Side-chain substitutions in a nanobody against an archaeal DNA-binding protein

The target was a DNA-binding protein from Archaea. Its site was a mostly helical surface, with adjoining loops and strands, that mixed hydrophobic and charged side chains.

Target sequence: MPKWMMGEMRNLRALMMLLKPLLAEPRRSIIKILSEGVKGTNEIYQALQERGLNMPRSTLYYHLSALEDAGIIEMAGYREEGGGAPEKLWKLKVRKIGIDLVTGEVFKE

Starting nanobody (VHH) sequence: QLQLVESGGGLVQAGGSMRLSCAASRNIAYSAMGWHRQAPGKQRELVAKILLYVTKYADSVKGRFTISRDNTKNTVYLQMNSLKVEDTAVYYCAAYHILDSAEYWGQGTQVTVSS

The predicted pose of the binder on its target:
């Protein structure tokens, strides 16, 4: 942690405000789906529908982008489909996020 | 991977105002953002930082400088008012991604305050 950030990580309220949206639906279910292995965007879309989480595809893309920006998931390549654009593949990058109570630092596993 | 580009620096008279911008190449919602400065012959020092809605300032700039951010534009600002000759420095934008523990720096923009 850089020196200019010392002390900021003890602000647990701000940290919880950053983390809370990651655990709300549909992002919580996306994380669970990806815990089972690498999935294409269409596979995630279908799995969410089976869980009763229906949404426009643009909404799914937004949540995937937000999870990627947070460093929770990452692209795992592309799947070529006949006659169409390649489908993005996603994988879970992080399974656990914790806070060191002494330092206030976030750690990821 | 995250690029930061500062702009808005230049020459200004003491007592004047100037606004610096820092454009980020990617989303900054999970980043703490900071402005630092380095005067000739001095060490780089933190000027202002922002995490979510919480701001903090160096004592030398409190009441004169304001840091703000616009996450929809991936941009951070430093509004500098009541400028003094001692504010003359190269100003750097920095980002710290909280969840990745990754630090990024811009190349800096010169601010020169003339008496």
């Amino acid at each position: 942690m850089p020196k200019w950030m010392m002390g900021e990580m003890r602000n647990l309220r701000a940290l919880m405000m950053l983390l809370k949206p990651l655990l709300a639906e549909p992002r919580r279910s996306i994380i669970k789906i990806l815990s089972e292995g690498v999935k294409g965007t269409n596979e995630i879309y279908q799995a969410l529908q089976e869980r009763g989480l229906n949404m426009p595809r643009s909404t799914l893309y937004y949540h995937l982008s937000a999870l990627e920006d947070a460093g929770i998931i990452e692209m795992a390549g592309y799947r070529e489909e006949g006659g169409g654009a390649p489908e993005k593949l996603w994988k879970l990058k992080v399974r656990k996020i914790g806070i060191d109570l002494v330092t206030g630092e976030v750690f990821k596993e | 991977q995250l690029q930061l580009v500062e702009s808005g620096g230049g020459l200004v008279q003491a007592g004047g105002s100037m606004r610096l911008s820092c454009a980020a190449s990617r989303n900054i919602a999970y980043s703490a953002m900071g402005w630092h400065r380095q005067a000739p012959g001095k060490q780089r020092e933190l000027v202002a930082k922002i995490l979510l809605y919480v701001t903090k300032y160096a004592d030398s700039v409190k009441g004169r400088f304001t840091i703000s951010r616009d996450n929809t534009k991936n941009t951070v600002y430093l509004q500098m008012n009541s400028l003094k000759v001692e504010d003359t420095a190269v100003y750097y934008c920095a980002a710290y991604h909280i969840l990745d523990s990754a630090e990024y720096w811009g190349q800096g923009t010169q601010v020169t305050v003339s008496s």

The structures and outcomes here were all computed, with a prediction of the interface deciding each comparison in place of an assay. Residues are numbered sequentially along each chain, not by an antibody scheme. Each variant was made from the best design so far and compared with it.

There was reason to expect that phenylalanine in place of Tyr30, in the binder's CDR1, made binding weaker. The tyrosine had rested against target Leu18, Asp69 and Ala70, and without its hydroxyl the binder could not be placed reliably. That polar group may suit the edge of the site near Asp69.

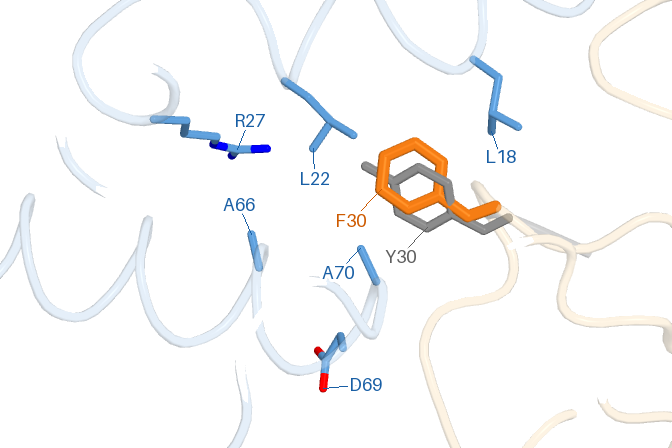
Phenylalanine in place of Tyr30 near target Leu18, Asp69 and Ala70, with the old side chain gray, the new one orange and target residues blue. Dashes in these pictures mark polar contacts in a single prediction; a bond that most other predictions lack is treated as absent in the text.

With tryptophan in place of Leu99 in CDR3, the binder was predicted to hold the target less firmly. Leucine had touched target Leu19 and Ala70 and made a backbone hydrogen bond to Lys108. The variant gave no dependable pose, perhaps because the indole was too bulky.

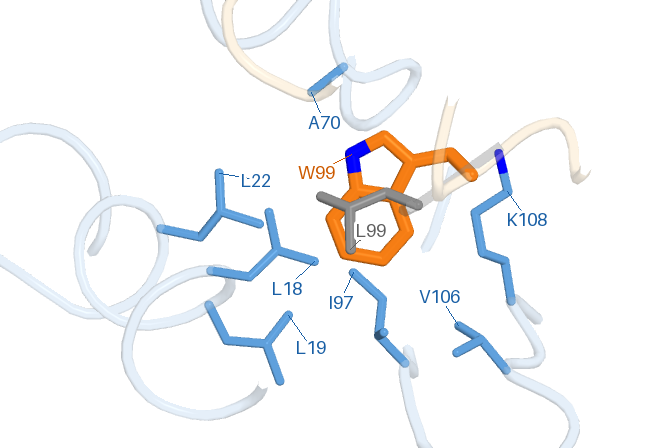
Tryptophan in place of Leu99, with target Leu19, Ala70 and Lys108.

After asparagine went in place of Met33 in CDR1 and glycine in place of Leu52 in CDR2, the modelled interface was plausibly more stable. Position 33 only grazed target Trp4 either way. Glycine gave up leucine's packing on target Ala14, Met17 and Leu18, while binder Ile98 gained target Val106, so the binder may have settled differently. Both substitutions were carried forward.

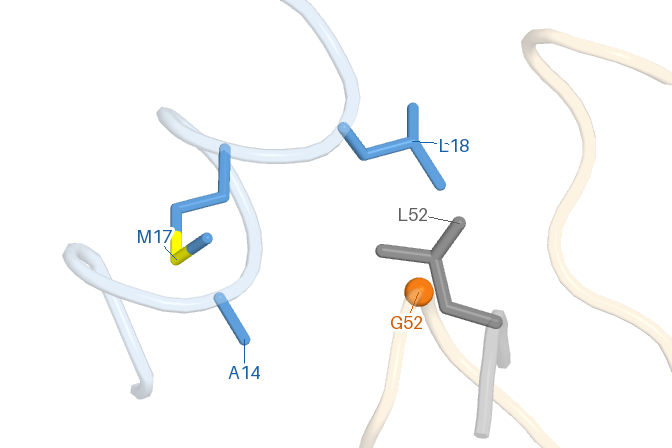
Glycine in place of Leu52, with target Ala14, Met17 and Leu18.

When leucine was put in place of Arg26 in CDR1 and histidine in place of Lys49 in CDR2, predicted affinity fell. Arg26's salt bridge to target Asp69 disappeared. Histidine hydrogen-bonded to target Glu8, but lacked lysine's salt bridge to it and its bond to the Trp4 backbone. Losing positive charge beside these acids was a likely cost, though the pair left each substitution's share unclear.

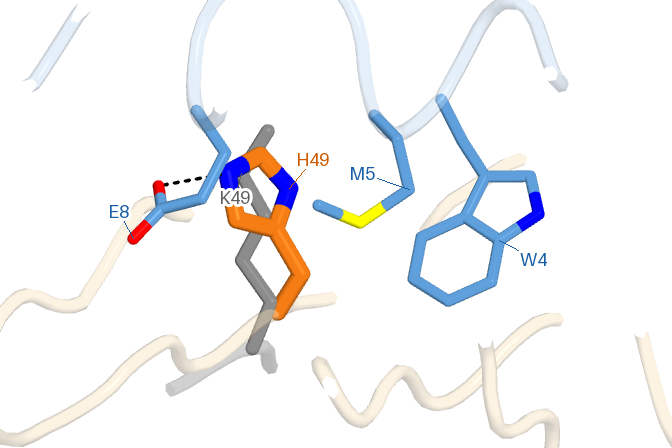
Histidine in place of Lys49, with target Trp4, Met5 and Glu8.

Tryptophan in place of Leu99, now tried alongside Asn33 and Gly52, was again expected to weaken binding. This time the ring reached target Ile97 and Val106, but the backbone hydrogen bond to Lys108 was lost, and binder Lys56 came near the like charge of target Arg10. The wider hydrophobic contact apparently came at the expense of fit.

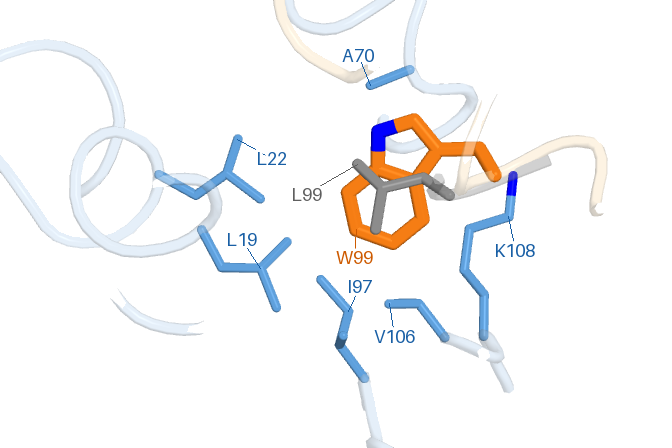
Tryptophan in place of Leu99, with target Leu19, Ile97, Val106 and Lys108.

With methionine back in place of Asn33, the modelled binder held the target more firmly. Neither residue did more than brush target Trp4, so the effect was probably indirect. Elsewhere, binder Val54 gained target Ala14 and binder Tyr53 left target Met17. Methionine was kept, leaving Gly52 as the only difference from the start and pointing to glycine as the useful half of the earlier pair.

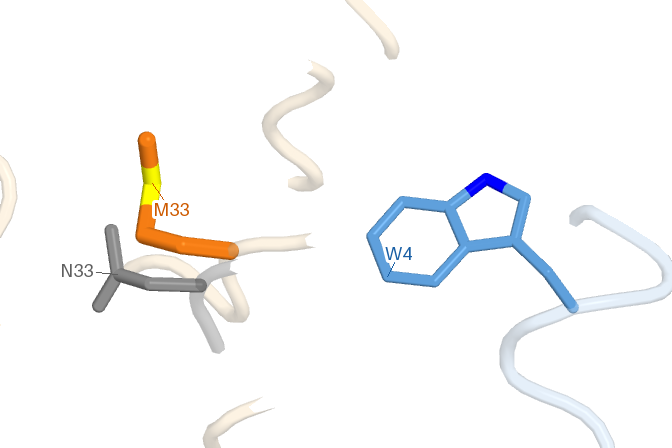
Methionine in place of Asn33, with target Trp4.

The computed interface with tyrosine in place of Ala29 in CDR1 was plausibly less stable. The ring packed against target Leu18, which alanine had scarcely reached. However, binder Val54, Ile98 and Leu99 lost target Ala14, Val106 and Ile72 respectively, suggesting that the new contact displaced the other loops.

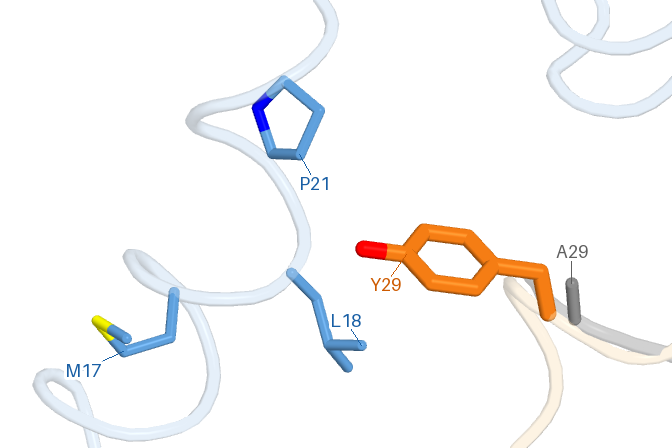
Tyrosine in place of Ala29, with target Met17, Leu18 and Pro21.

When aspartate was put in place of Lys56 in CDR2, predicted affinity roughly held. A salt bridge to target Glu8 became a close approach of negative charges. That would normally be unfavorable, so the pairing probably mattered little, perhaps because water screened it. Lys56 stayed.

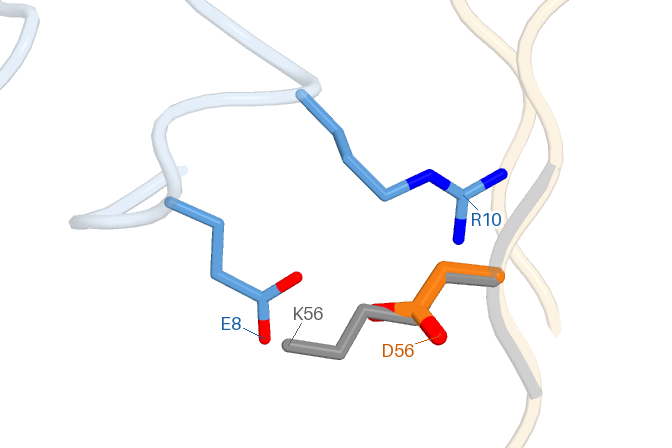
Aspartate in place of Lys56, with target Glu8 and Arg10.

There was reason to expect that lysine in place of Ala29 made binding stronger. Like alanine, it hardly touched target Leu18, and the contacts did not explain the gain. Lys29 joined Gly52 in the best design so far.

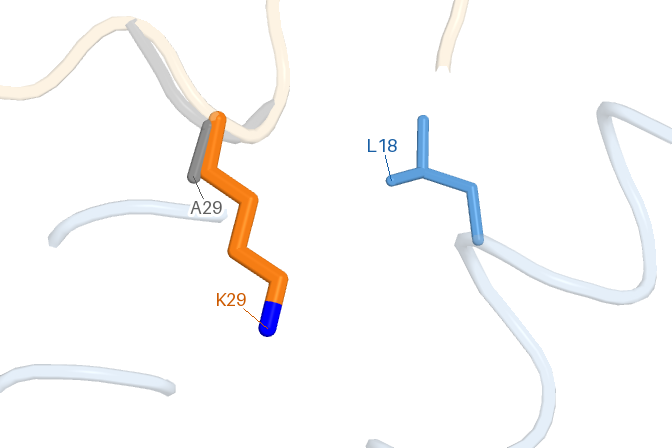
Lysine in place of Ala29, with target Leu18.

With tyrosine in place of Asp100 in CDR3, the binder was predicted to hold the target far less firmly. Aspartate had formed a salt bridge with target Lys93. Tyrosine lay against target Gly71 and Lys93 and hydrogen-bonded to the Glu68 backbone, but these neutral contacts seemingly could not replace the charge pair.

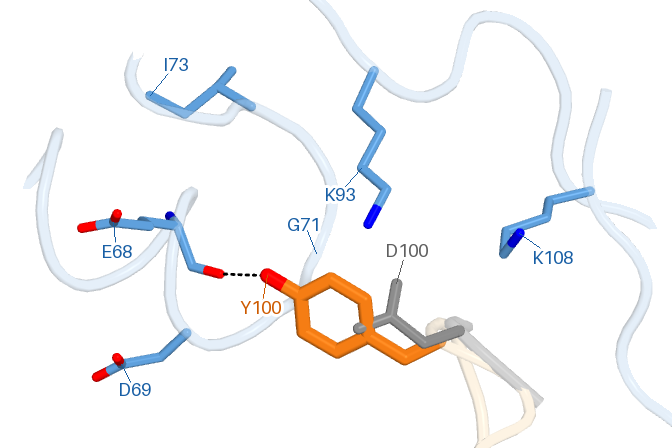
Tyrosine in place of Asp100, with target Glu68, Gly71 and Lys93.

After isoleucine went in place of both Lys49 and Leu99, the modelled interface was plausibly about as stable as before. Ile49 lost the hydrogen bond to the target's Trp4 backbone but added contact with Met5. Ile99 traded target Ile72 for Leu19, kept Ile97 and made a backbone hydrogen bond to Lys108. The changes may each have been mild or may have cancelled, and neither was kept.

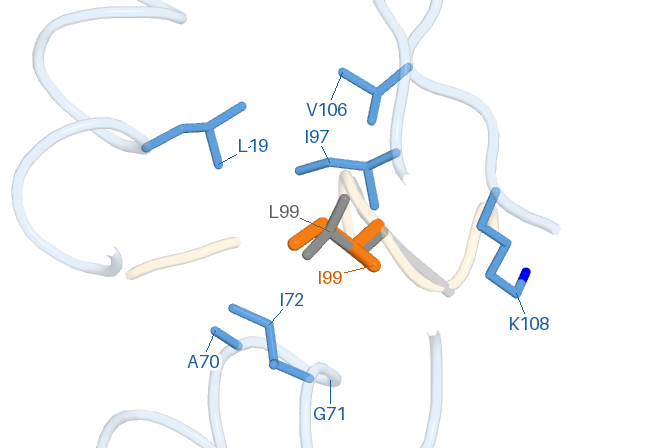
Isoleucine in place of Leu99, with target Leu19, Ile72, Ile97 and Lys108.

When CDR3 received phenylalanine in place of His97 and tryptophan in place of Glu103, predicted affinity fell sharply. His97 had hydrogen-bonded to the backbone of target Asp69, and Glu103 to target Trp4. No reliable pose emerged. Replacing polar partners with larger, greasier rings was a likely cause, although neither substitution could be blamed alone.

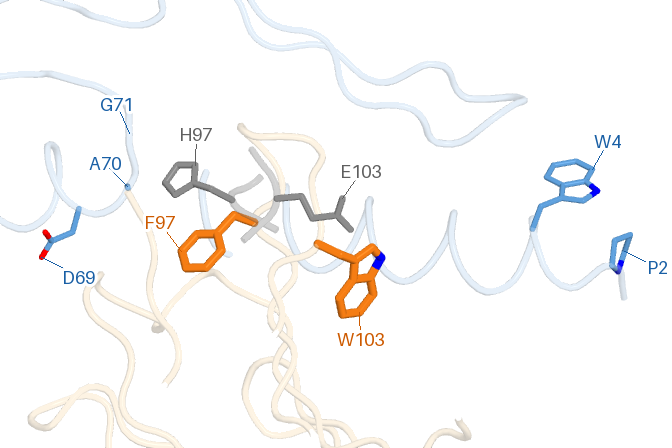
Phenylalanine in place of His97 and tryptophan in place of Glu103, with target Pro2, Trp4, Asp69 and Ala70.

Proline in place of His97 was expected to make binding much weaker. Proline cannot donate a hydrogen bond, and it only skimmed target Asp69 and Ala70. Binder framework residues His36 and Ala94 also came away from target Trp4, suggesting a wider shift. Salt bridges gained between binder Arg26 and target Glu68 and Asp69 did not compensate.

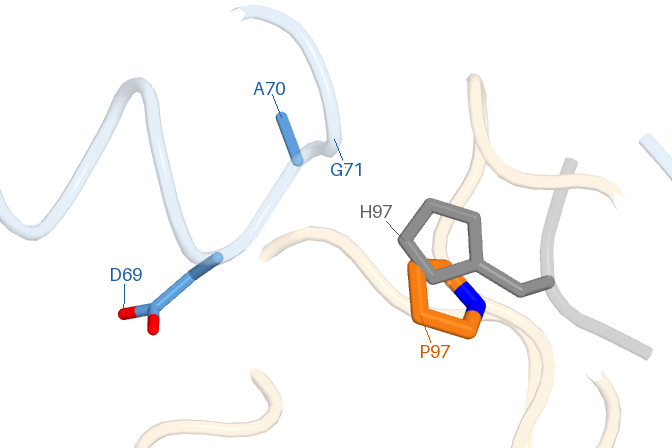
Proline in place of His97, with target Asp69, Ala70 and Gly71.

With alanine in place of Lys29 and glutamate in place of Asp100, the modelled binder held the target far less firmly. Position 29 stayed at the fringe of target Leu18, and glutamate kept the salt bridge to target Lys93, so the contacts did not account for so large a drop. Undoing the favorable Lys29 presumably contributed, and the longer acid may have fitted less well.

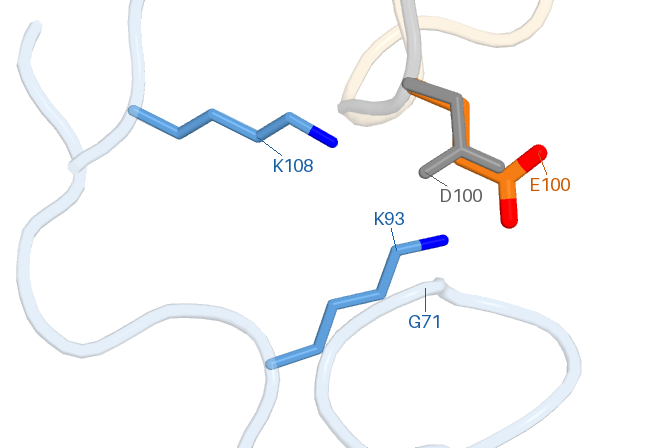
Glutamate in place of Asp100, with target Gly71, Lys93 and Lys108.

The computed interface with only histidine in place of Lys49 was plausibly about as stable as before. Histidine still leaned on target Trp4, though it lost the backbone hydrogen bond and the contact with Glu8. This hinted that losing Arg26 had been the greater cost in the earlier pair, although the surrounding design had since changed. Lys49 was retained.

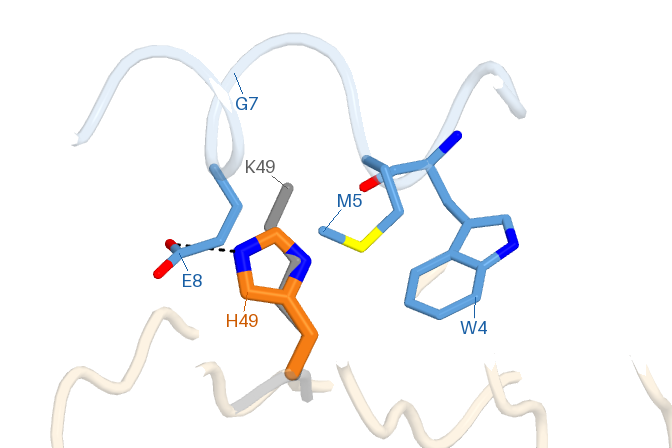
Histidine in place of Lys49, with target Trp4, Met5 and Glu8.

When glutamate was put in place of Asp100 and alanine in place of Ser101, both in CDR3, predicted affinity dropped steeply. Here glutamate rested on target Gly71 without bridging to Lys93, and alanine lost serine's faint contact with target Val106. Binder Ile98 and Leu99 also slipped off target Val106 and Ile72. Glutamate was the common suspect in both variants containing it, but it was not tested alone.

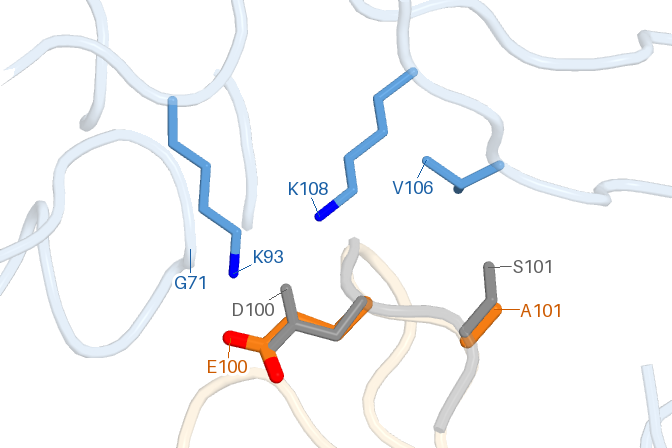
Glutamate in place of Asp100 and alanine in place of Ser101, with target Gly71, Lys93 and Val106.

There was reason to expect that tyrosine in place of His97 made binding far weaker. Histidine had bonded to the target's Asp69 backbone while lying against Ala70, whereas the variant could not be positioned with confidence. Tyrosine can also donate a hydrogen bond, but its hydroxyl sits farther out and probably could not reproduce that geometry.

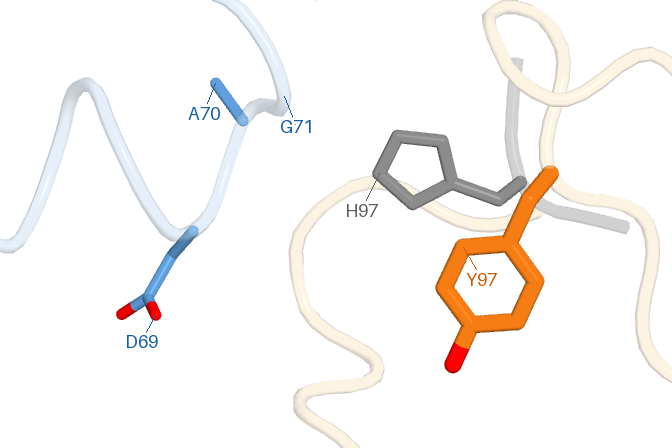
Tyrosine in place of His97, with target Asp69, Ala70 and Gly71.

With histidine in place of Leu51 in CDR2, the binder was predicted to hold the target much less firmly. Leucine had covered target Ala14 and Leu15. Histidine instead met target Glu8 and Arg10 and hydrogen-bonded to Asn11, while binder Tyr30 lost target Leu22 and binder Val54 lost target Ala14. The polar contacts seemed a poor exchange for that hydrophobic packing.

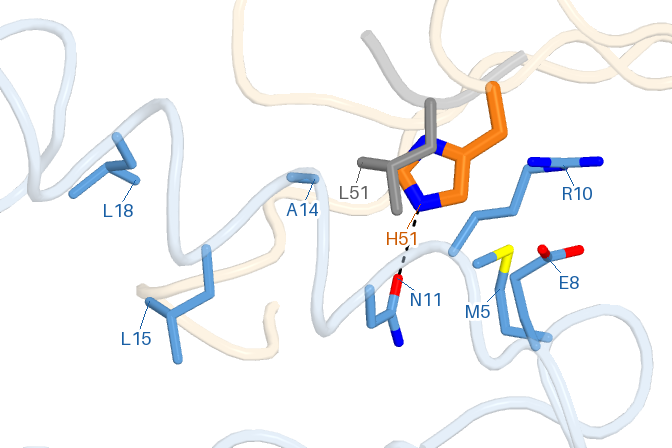
Histidine in place of Leu51, with target Glu8, Arg10, Asn11, Ala14 and Leu15.

The best design overall had lysine in place of Ala29 and glycine in place of Leu52. It ranked far above the start, and its interface was predicted with moderate confidence.

Final sequence: QLQLVESGGGLVQAGGSMRLSCAASRNIKYSAMGWHRQAPGKQRELVAKILGYVTKYADSVKGRFTISRDNTKNTVYLQMNSLKVEDTAVYYCAAYHILDSAEYWGQGTQVTVSS

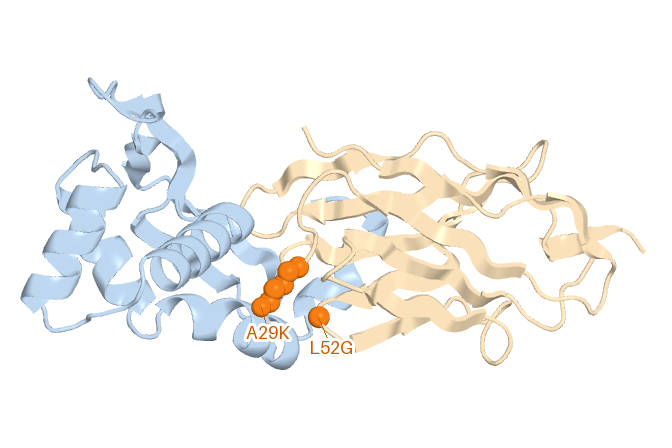
The whole final complex, with the target pale blue, the binder pale orange and side chains that differ from the start as orange spheres.

For this target, the predictions favored a closely fitted CDR3, with histidine at 97 to bond to the target's Asp69 backbone, aspartate at 100 to pair with target Lys93, and a leucine-sized aliphatic residue at 99. They also favored binder Tyr30 across target Leu18, Leu22, Asp69 and Ala70, and binder Leu51 on target Ala14 and Leu15. Glycine at 52 and lysine at 29 were preferred despite making little direct contact. Target Trp4 was surrounded by binder His36, Leu46, Lys49, Ala94, Tyr96 and Glu103, of which only Lys49 was varied alone. That position and 56 tolerated the loss of their positive charge.

The predictions argued against phenylalanine at binder position 30, tyrosine at 29 or 100, tryptophan at 99, proline or larger rings at 97, histidine at 51 and probably glutamate at 100. Several of these added contacts and still ranked lower, so the safer course appeared to be preserving the existing hydrophobic packing and the polar geometry of CDR3.